# Side-Chain Requirements at a Mixed-Charge Site on Ribonuclease H

The target was ribonuclease H from Tilletia laevis, and the sequence used may be one domain of it. The site poses a mixed chemical problem. Greasy side chains lie beside acidic ones, a few basic groups sit among them, and a strand and nearby loops offer backbone polar groups. A binder must therefore bury nonpolar surface without leaving charges poorly matched. The binder was an 80-residue helical minibinder, which met the target mainly through its third helix, with help from the first. All binding effects described here were predicted by computation; none was measured.

Target sequence: MKAEVGESKEEAIETHRTALLDSFEDTVHVYTDGSGIDGRYGAATYAANGYLVEGGYDGVKIPLGTKSTVYRAETTALHYTLATMPAEQKAHVWSDSQALLHAINSGPASDYMVRAIQDRWEELGDKVRISWIPGHMGVIGNEAVDEEAKEAARMPCDEELQEAASLKLAAARSM

Starting binder sequence: QDVFELEDEFAQHFQALAERLLNGDDDDELKEELEEKLEEIAEEAEEILEDEDSDSESRGIARMILIEYRGIMVLAERKR

Predicted complex (target, then binder):
Amino acid sequence: MKAEVGESKEEAIETHRTALLDSFEDTVHVYTDGSGIDGRYGAATYAANGYLVEGGYDGVKIPLGTKSTVYRAETTALHYTLATMPAEQKAHVWSDSQALLHAINSGPASDYMVRAIQDRWEELGDKVRISWIPGHMGVIGNEAVDEEAKEAARMPCDEELQEAASLKLAAARSM
Amino acid sequence: QDVFELEDEFAQHFQALAERLLNGDDDDELKEELEEKLEEIAEEAEEILEDEDSDSESRGIARMILIEYRGIMVLAERKR
Repeated sequence: MKAEVGESKEEAIETHRTALLDSFEDTVHVYTDGSGIDGRYGAATYAANGYLVEGGYDGVKIPLGTKSTVYRAETTALHYTLATMPAEQKAHVWSDSQALLHAINSGPASDYMVRAIQDRWEELGDKVRISWIPGHMGVIGNEAVDEEAKEAARMPCDEELQEAASLKLAAARSM
Repeated sequence: QDVFELEDEFAQHFQALAERLLNGDDDDELKEELEEKLEEIAEEAEEILEDEDSDSESRGIARMILIEYRGIMVLAERKR
């Protein structure tokens, strides 16, 4: 299995339109993205057609704090999507990261998270497709998830929330 | 209503709203009017999917409309 990376932006946009028109009723379309804003990073997913990726929700915002990159955030979003995908779910997963999709296509990756994507996708099988779409070219599902990833980047990450709670507890205990 | 006419109507209003959202247009009243038109069209698409007699081509078009409608409404909320 190979992720579909069109030779041109126009080809990728046409592939996306055709996939929406031709998809089966039970195919979920999931957009994934990672973003950086003001030195902070976030990942997001968005399931577009009312099918939920997991747990009865349309998608997720994953704040990553400052110790990440845009590439890592995009990788996190795609990994989360596949890791939480029900085994029987037909899905088409969209990413604007050519670098990530080329890494996925380049044989067994040395990067742990890219390897986890490859292994999980092999488990899911060909009922899950992964395709590239160009960023910032008006593919609305991608533009929507980009905004969700920017919002995730502004949110406190789990480590920051846990540290804040510990400091709050310590302050409450002091006289 | 003919599903191809519904698709054409959707495409017109969708393109108009998308251009304004992506270019940072500040005409909030026009964007709200476009959103209302798209909502009406999305409701018709939902009716097509609820109708057991709709053929597969009509269902495909209706699903595409709903997918794109949900996406543009997420984008519109973030751009407000």

Each design below was compared with the parent sequence, meaning the best design up to that point. A mutation was carried forward only when its design replaced the parent.

## 1. R63Y

Arg63 of the binder, on helix 3, formed a salt bridge with target Glu25, lay against the same residue, and hydrogen-bonded to the backbone of target Ser23. The mutation put an aromatic, uncharged tyrosine in its place.

Binding to the target was assessed for the R63Y variant, and it was predicted to bind less strongly than the parent sequence, which was retained. Tyr63 turned to target Leu20, Phe24 and Asn49, with a hydrogen bond to Asn49, but no longer touched Glu25. The likely reason is the loss of a positive charge beside an acidic residue.

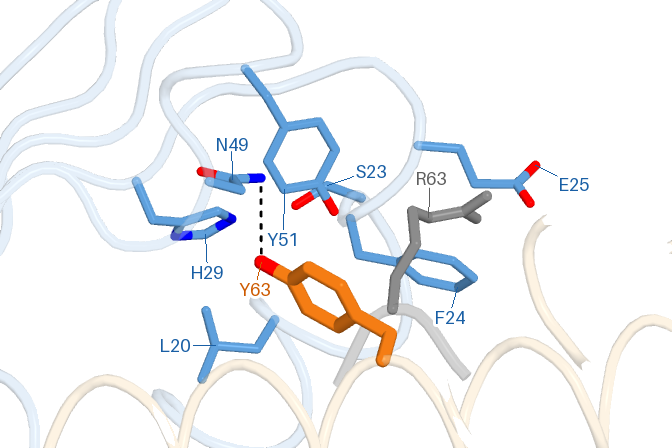
Close-up of R63Y, with the old side chain in gray, the new one in orange and target residues, including Ser23, Phe24, Glu25 and Asn49, in blue. Each close-up shows one of several predicted models, with close polar atoms joined by dashes; the text goes by what most predictions agree on, which may be fewer bonds.

## 2. R59K, E68Y, L75K and K79Y

Four helix 3 residues of the binder changed together. Arg59 paired with target Glu25, and Lys79 with target Glu147. Glu68 lay along target Leu20, while Leu75 packed against target Glu143 and Ala144. The mutations kept the charge at 59, added an aromatic ring at 68, introduced a charge at 75 and removed one at 79.

For R59K, E68Y, L75K and K79Y together, the predicted effect on binding the target was strongly unfavorable, and the parent sequence stayed in place. The model gave no reliable placement for any of the four new side chains, so the contacts cannot explain the result or divide the blame. Replacing nonpolar Leu75 with a charged lysine may have contributed.

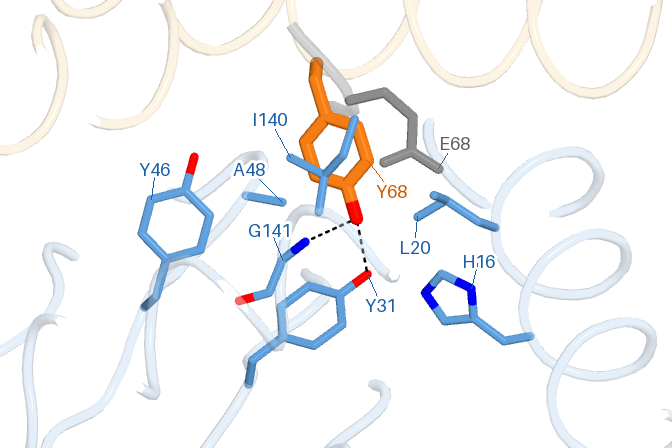
Close-up of E68Y, with target residues His16, Leu20, Tyr46 and Ile140 among those drawn.

## 3. G60K and V74F

Gly60, on helix 3 of the binder, made only marginal contact with target Leu20 and Leu21. Val74, further along the helix, packed against target Tyr46, Ala144 and Glu148. The mutations introduced a long, positively charged side chain at 60 and a larger aromatic one at 74.

The G60K, V74F variant was expected to bind the target more tightly than the parent sequence, and both mutations were carried forward. Lys60 packed on target Leu21 and formed a salt bridge with target Asp22. Phe74 kept all three of valine's neighbors, though binder Arg78 lost its packing on Glu147 and Glu151. The new charge pairing at 60 is a plausible source of the gain, but the two mutations were not separated.

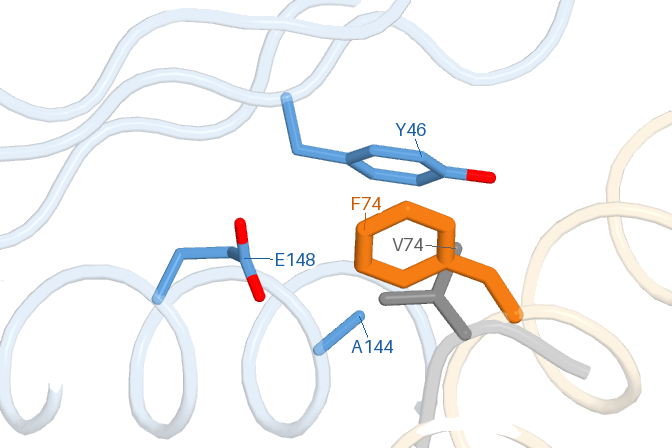
Close-up of V74F, with target residues Tyr46, Ala144 and Glu148.

## 4. I67M and E68N

Ile67 of the binder sat near the middle of the helix 3 contact surface, against target Leu20 and Asn49. Its neighbor Glu68 rested on Leu20. The mutations exchanged isoleucine for the more flexible methionine, and glutamate for the shorter, neutral asparagine.

A first look at I67M with E68N suggested that the pair would hurt binding badly, and neither was kept. Met67 still reached Leu20 and added target His29 and Ala48, but lost Asn49. Asn68 held no steady contact. The shorter side chain at 68 probably gave up useful contact with Leu20, although the share owed to each mutation is unknown.

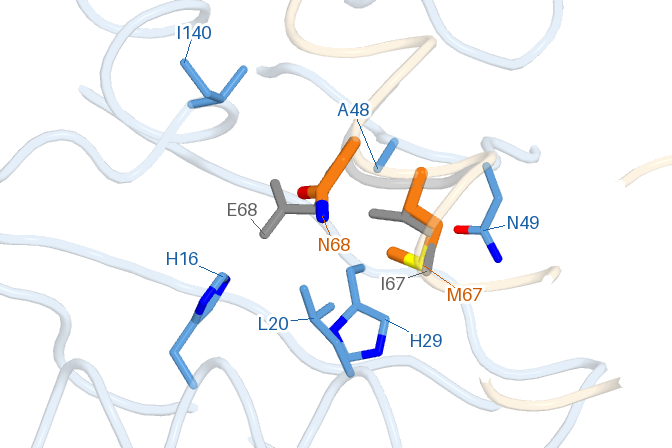
Close-up of I67M and E68N, with target residues Leu20, His29, Ala48 and Asn49 among those drawn.

## 5. E68M

This design changed binder Glu68 alone, again starting from a parent in which it packed on target Leu20. Methionine is similar in length but carries no charge.

Binding was assessed for the E68M variant, and the model had it binding less strongly than the parent sequence, so Glu68 remained. Met68 made only slight contact with Leu20. Greater hydrophobicity evidently did not secure the nonpolar neighbor here, and the weakened contact is the only visible clue to the loss.

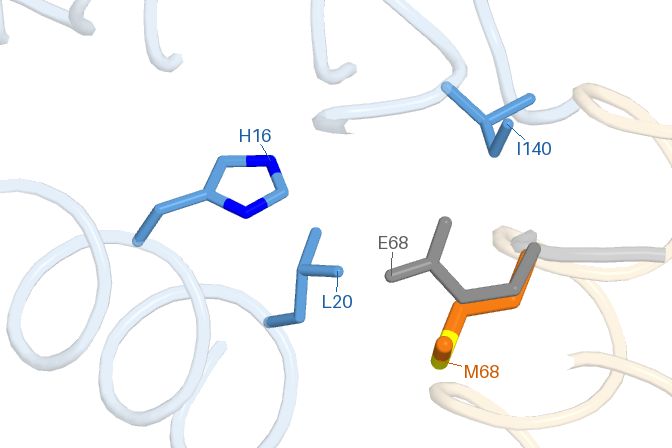
Close-up of E68M, with target residues His16, Leu20 and Ile140.

## 6. E39D and G71H

Glu39, on helix 2 of the binder, had no steady contact with the target. Gly71, on helix 3, grazed target Tyr46, Ile140 and Ala144. The mutations shortened the acid at 39 and placed a bulky imidazole ring at 71.

For E39D and G71H against the target, the computed effect was unfavorable, and the parent sequence was unchanged. Asp39 remained without contact. His71 packed on target Tyr31, Tyr46, Ile140 and Gly141, while binder Ile67 lost its contact with Asn49. The larger side chain may have cost more in fit than its added contacts returned.

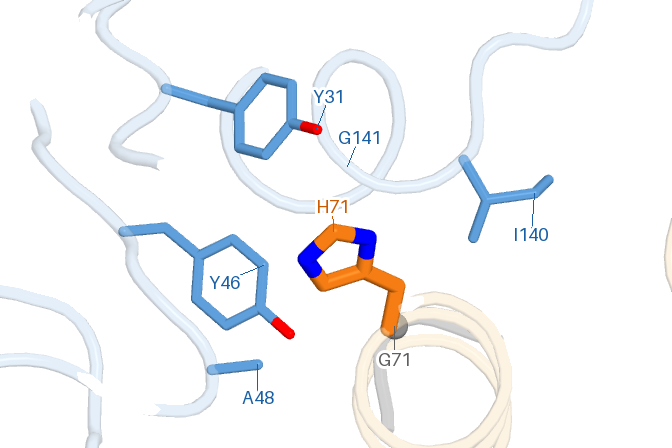
Close-up of G71H, with target residues Tyr31, Tyr46, Ile140 and Gly141 among those drawn.

## 7. G71S

The same glycine, with the same slight contacts to target Tyr46, Ile140 and Ala144, was next replaced by serine, a small residue bearing a hydroxyl group.

The G71S variant was predicted to bind the target more tightly than its parent, and Ser71 was carried forward. Its backbone and its side chain each hydrogen-bonded to target Tyr46, and it packed on Tyr46 and Ile140. Binder Ala18 and Leu75 also gained contact with Ile140. Because this mutation stood alone, the gain belongs to it. Small size combined with polarity probably suited the position.

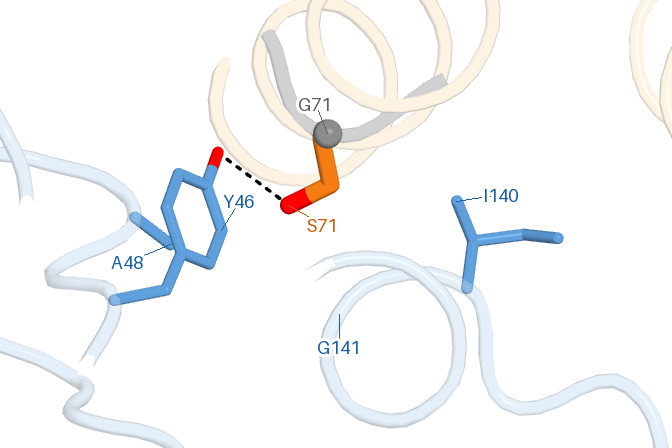
Close-up of G71S, with target residues Tyr46, Ala48, Ile140 and Gly141.

## 8. R63N and M64Y

In the current parent, binder Arg63 packed on target Glu25, with no salt bridge now evident. Met64 lay against target Arg17, Leu20 and Leu21. The mutations replaced the arginine with a short, neutral amide and the methionine with an aromatic residue.

On a quick reading, R63N with M64Y seemed to help predicted binding, and both entered the parent sequence. Asn63 kept its packing on Glu25, Tyr64 kept all three of methionine's neighbors, and binder Leu49 gained contact with Glu25. A flat aromatic ring may suit the mixed surface of Arg17 and the two leucines, though the pair leaves individual credit unsettled.

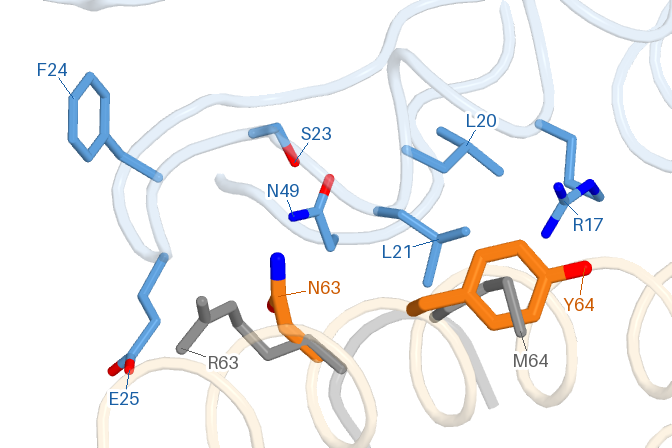
Close-up of M64Y and R63N, with target residues Arg17, Leu20, Leu21 and Glu25 among those drawn.

## 9. Y64G and F74H

Tyr64 of the binder covered target Arg17, Leu20 and Leu21, while Phe74 packed against target Tyr46, Asp58, Ala144 and Glu148. The mutations removed the first side chain entirely and replaced the second with a smaller, more polar ring.

Binding was assessed for the Y64G, F74H variant, which was predicted to bind far less strongly than the parent sequence; neither mutation was kept. Gly64 only skimmed Leu20. His74 packed on Tyr46 and hydrogen-bonded to Glu148 but lost its other packing. The missing nonpolar bulk at 64 probably mattered, though the separate effects cannot be assigned.

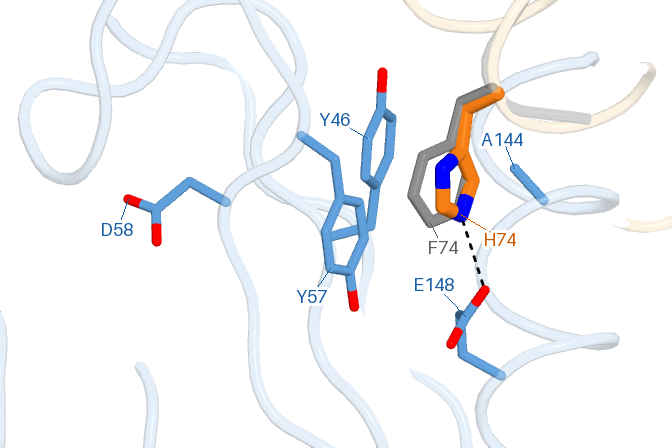
Close-up of F74H, with target residues Tyr46, Asp58, Ala144 and Glu148 among those drawn.

## 10. I67Y and R78K

Binder Ile67 packed on target Leu20 and Asn49. Arg78, near the end of helix 3, packed on and paired with target Glu148, but also lay close to the like charge of target Lys61. The mutations introduced a large ring at 67 and retained the positive charge at 78.

For I67Y and R78K against the target, the model's verdict was unfavorable, and the parent sequence stood. Tyr67 touched Leu20, His29 and Asn49 and gained hydrogen bonds to Asn49 and to the backbone of Phe24 and Thr27. Lys78 paired with Glu148 and Glu151 while remaining near Lys61. Contacts made by binder Leu49, Asn63 and Ser71 were lost, so the larger residue at 67 may have disturbed its surroundings.

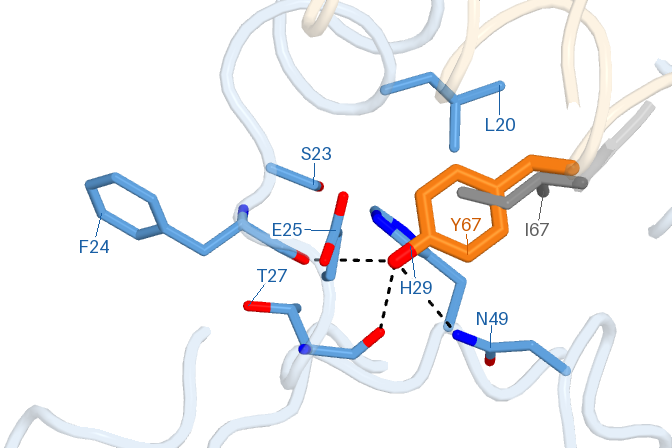
Close-up of I67Y, with target residues Leu20, Phe24, Thr27 and Asn49 among those drawn.

## 11. Y64I

Tyr64 of the binder, still packed against target Arg17, Leu20 and Leu21, was changed alone to isoleucine, which is nonpolar but smaller and not aromatic.

The Y64I variant was expected to bind the target much less tightly than the parent sequence, so Tyr64 was retained. Ile64 kept both leucines but lost Arg17. Hydrophobicity alone therefore seemed insufficient, and the smaller side chain probably could not cover the same surface.

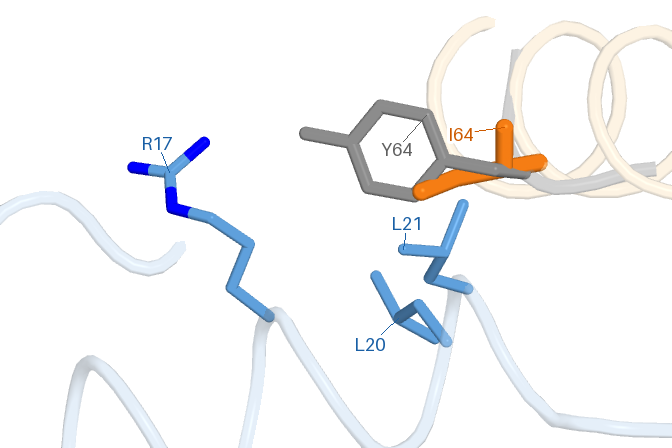
Close-up of Y64I, with target residues Arg17, Leu20 and Leu21.

## 12. F14M and I67T

Phe14, on helix 1 of the binder, packed on target Ile140, and Ile67 on target Leu20 and Asn49. The mutations replaced the aromatic ring with a flexible chain and isoleucine with a smaller, more polar residue.

At first pass, F14M with I67T seemed to hurt predicted binding, and neither was adopted. Met14 kept Ile140, but Thr67 lost Leu20. Elsewhere, the salt bridge between binder Arg59 and target Glu25 disappeared. The reduced nonpolar surface at 67 is a reasonable partial explanation.

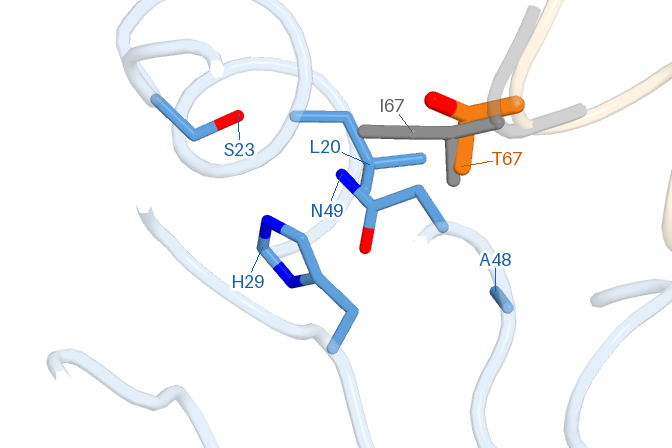
Close-up of I67T, with target residues Leu20, His29, Ala48 and Asn49 among those drawn.

## 13. Y64F and F74Q

Tyr64 of the binder again covered target Arg17, Leu20 and Leu21, and Phe74 lay against target Tyr46, Asp58, Ala144 and Glu148. One mutation removed only the tyrosine hydroxyl; the other exchanged an aromatic ring for a polar amide.

Binding was assessed for the Y64F, F74Q variant, and it was predicted to bind about as strongly as the parent sequence, which was kept. Phe64 preserved all three contacts. Gln74 packed on Tyr46 and Ala144 and hydrogen-bonded to Glu148, which may have offset its lost packing. Opposing effects of the two mutations cannot be excluded.

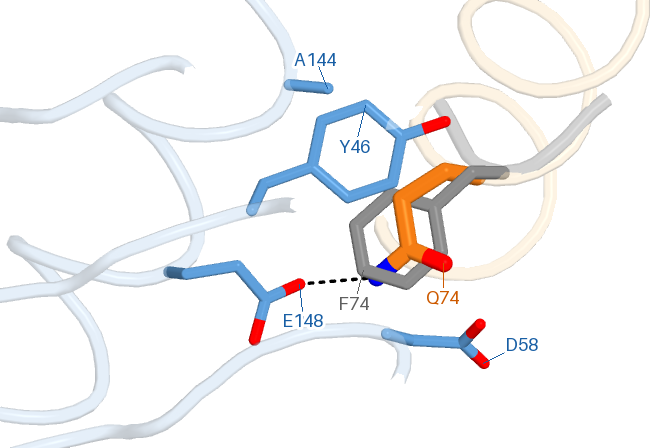
Close-up of F74Q, with target residues Tyr46, Asp58, Ala144 and Glu148.

## 14. L22Q, I61V, S71Y and L75Y

Leu22, on helix 1 of the binder, packed on target Glu143. On helix 3, Ile61 barely met target Leu21, Ser71 packed on Ile140 and both packed on and hydrogen-bonded to Tyr46, and Leu75 packed on Ile140, Glu143 and Ala144. The mutations made 22 polar, trimmed 61 and placed large aromatic rings at 71 and 75.

For L22Q, I61V, S71Y and L75Y against the target, the predicted effect was strongly unfavorable, and all four were dropped. Gln22 and Val61 made only faint contacts, and Tyr75 kept leucine's neighbors. Tyr71 packed widely and hydrogen-bonded to the backbone of His29 and Ala48, but the hydrogen bonds to Tyr46 were gone. Excess bulk at 71 may have contributed, although the contacts alone do not account for so large a loss.

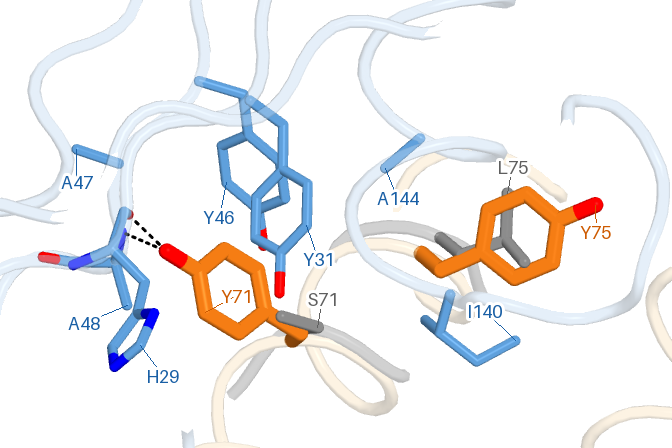
Close-up of S71Y and L75Y, with target residues His29, Tyr46, Ala48 and Ile140 among those drawn.

## 15. H13Y

His13, on helix 1 of the binder, had no steady contact with the target. The mutation replaced its imidazole with the larger phenol ring of tyrosine.

The H13Y variant was expected to bind the target about as well as the parent sequence, and histidine was retained. Tyr13 also made no steady contact, consistent with a position outside the working interface.

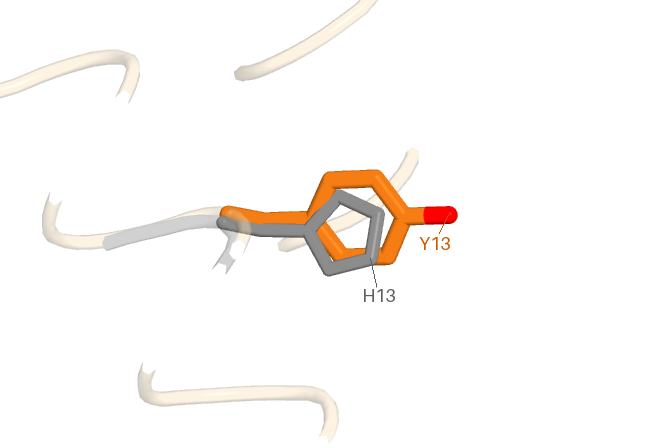
Close-up of H13Y, with no target residue close enough to be drawn.

## 16. A11D, E32A, S56D and R78Q

Binder Ala11 on helix 1, Glu32 on helix 2 and Ser56 on helix 3 all lacked steady target contacts. Arg78 packed on and paired with target Glu148, near the like charge of target Lys61. The mutations added acids at 11 and 56, removed one at 32 and made 78 neutral but still polar.

A quick assessment of the four together suggested that they would help binding, and all were carried forward. Asp11 formed a salt bridge with target Arg17, and Asp56 packed on target Phe24. Gln78 packed on Ala144 and Glu147 and hydrogen-bonded to Glu148 and to the backbone of Ala144. Ala32 remained without contact. The new opposite-charge pair at 11 is a likely contributor, but no mutation was tested alone.

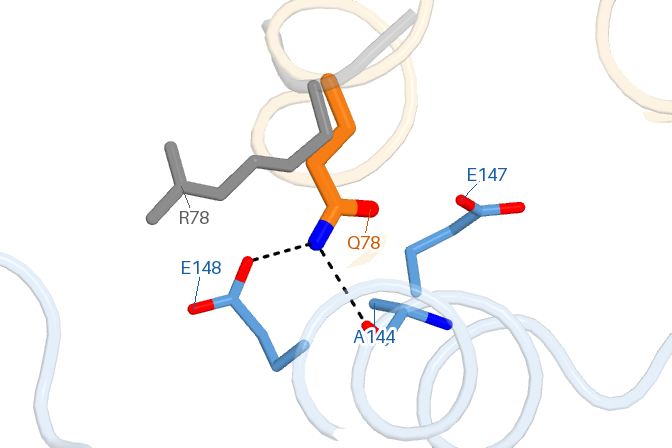
Close-up of R78Q, with target residues Ala144, Glu147 and Glu148.

## The final design and what the target favors

The last parent sequence was the best design overall, and it was predicted to bind far more strongly than the starting binder. It combined A11D, E32A, S56D, G60K, R63N, M64Y, G71S, V74F and R78Q.

Final binder sequence: QDVFELEDEFDQHFQALAERLLNGDDDDELKAELEEKLEEIAEEAEEILEDEDSDDESRKIANYILIEYRSIMFLAEQKR

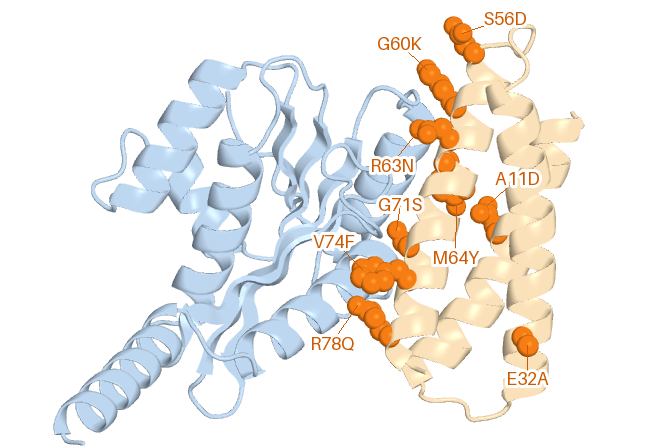
The whole final complex, with the target in pale blue, the binder in pale orange and the side chains that differ from the start as orange spheres.

The predictions favor a binder whose third helix supplies most of the interface. Position 64 called for a large aromatic side chain over target Arg17, Leu20 and Leu21: isoleucine alone was much worse, and glycine failed within a pair. Phenylalanine appeared tolerable, though it was tested only alongside another mutation. At 67, isoleucine was best retained, since methionine, tyrosine and threonine all appeared in weaker designs, each with a second mutation. Glu68 also merited keeping. Methionine alone weakened predicted binding, and tyrosine and asparagine appeared in poorer combinations.

Position 71 favored a small side chain able to hydrogen-bond. Serine alone improved on glycine, whereas histidine and tyrosine occurred in losing combinations despite broader contacts. Phenylalanine at 74 suited the surface around target Tyr46, Ala144 and Glu148, but glutamine may also serve. Leu75 was best left nonpolar and no larger, a tentative lesson because both replacements came in groups of four.

Charge was most useful where it met its opposite: Asp11 faced target Arg17, Arg59 faced Glu25 and Lys79 faced Glu147. Lysine at 60 lay near target Asp22, and glutamine at 78 offered polar contacts without a positive charge near Lys61, though both arrived in combinations. At 63, tyrosine was unfavorable alone, while asparagine was acceptable beside Tyr64. Overall, the predictions favor well-fitted nonpolar and aromatic contacts framed by matched charges, and they warn against judging a mutation by its number of new contacts alone.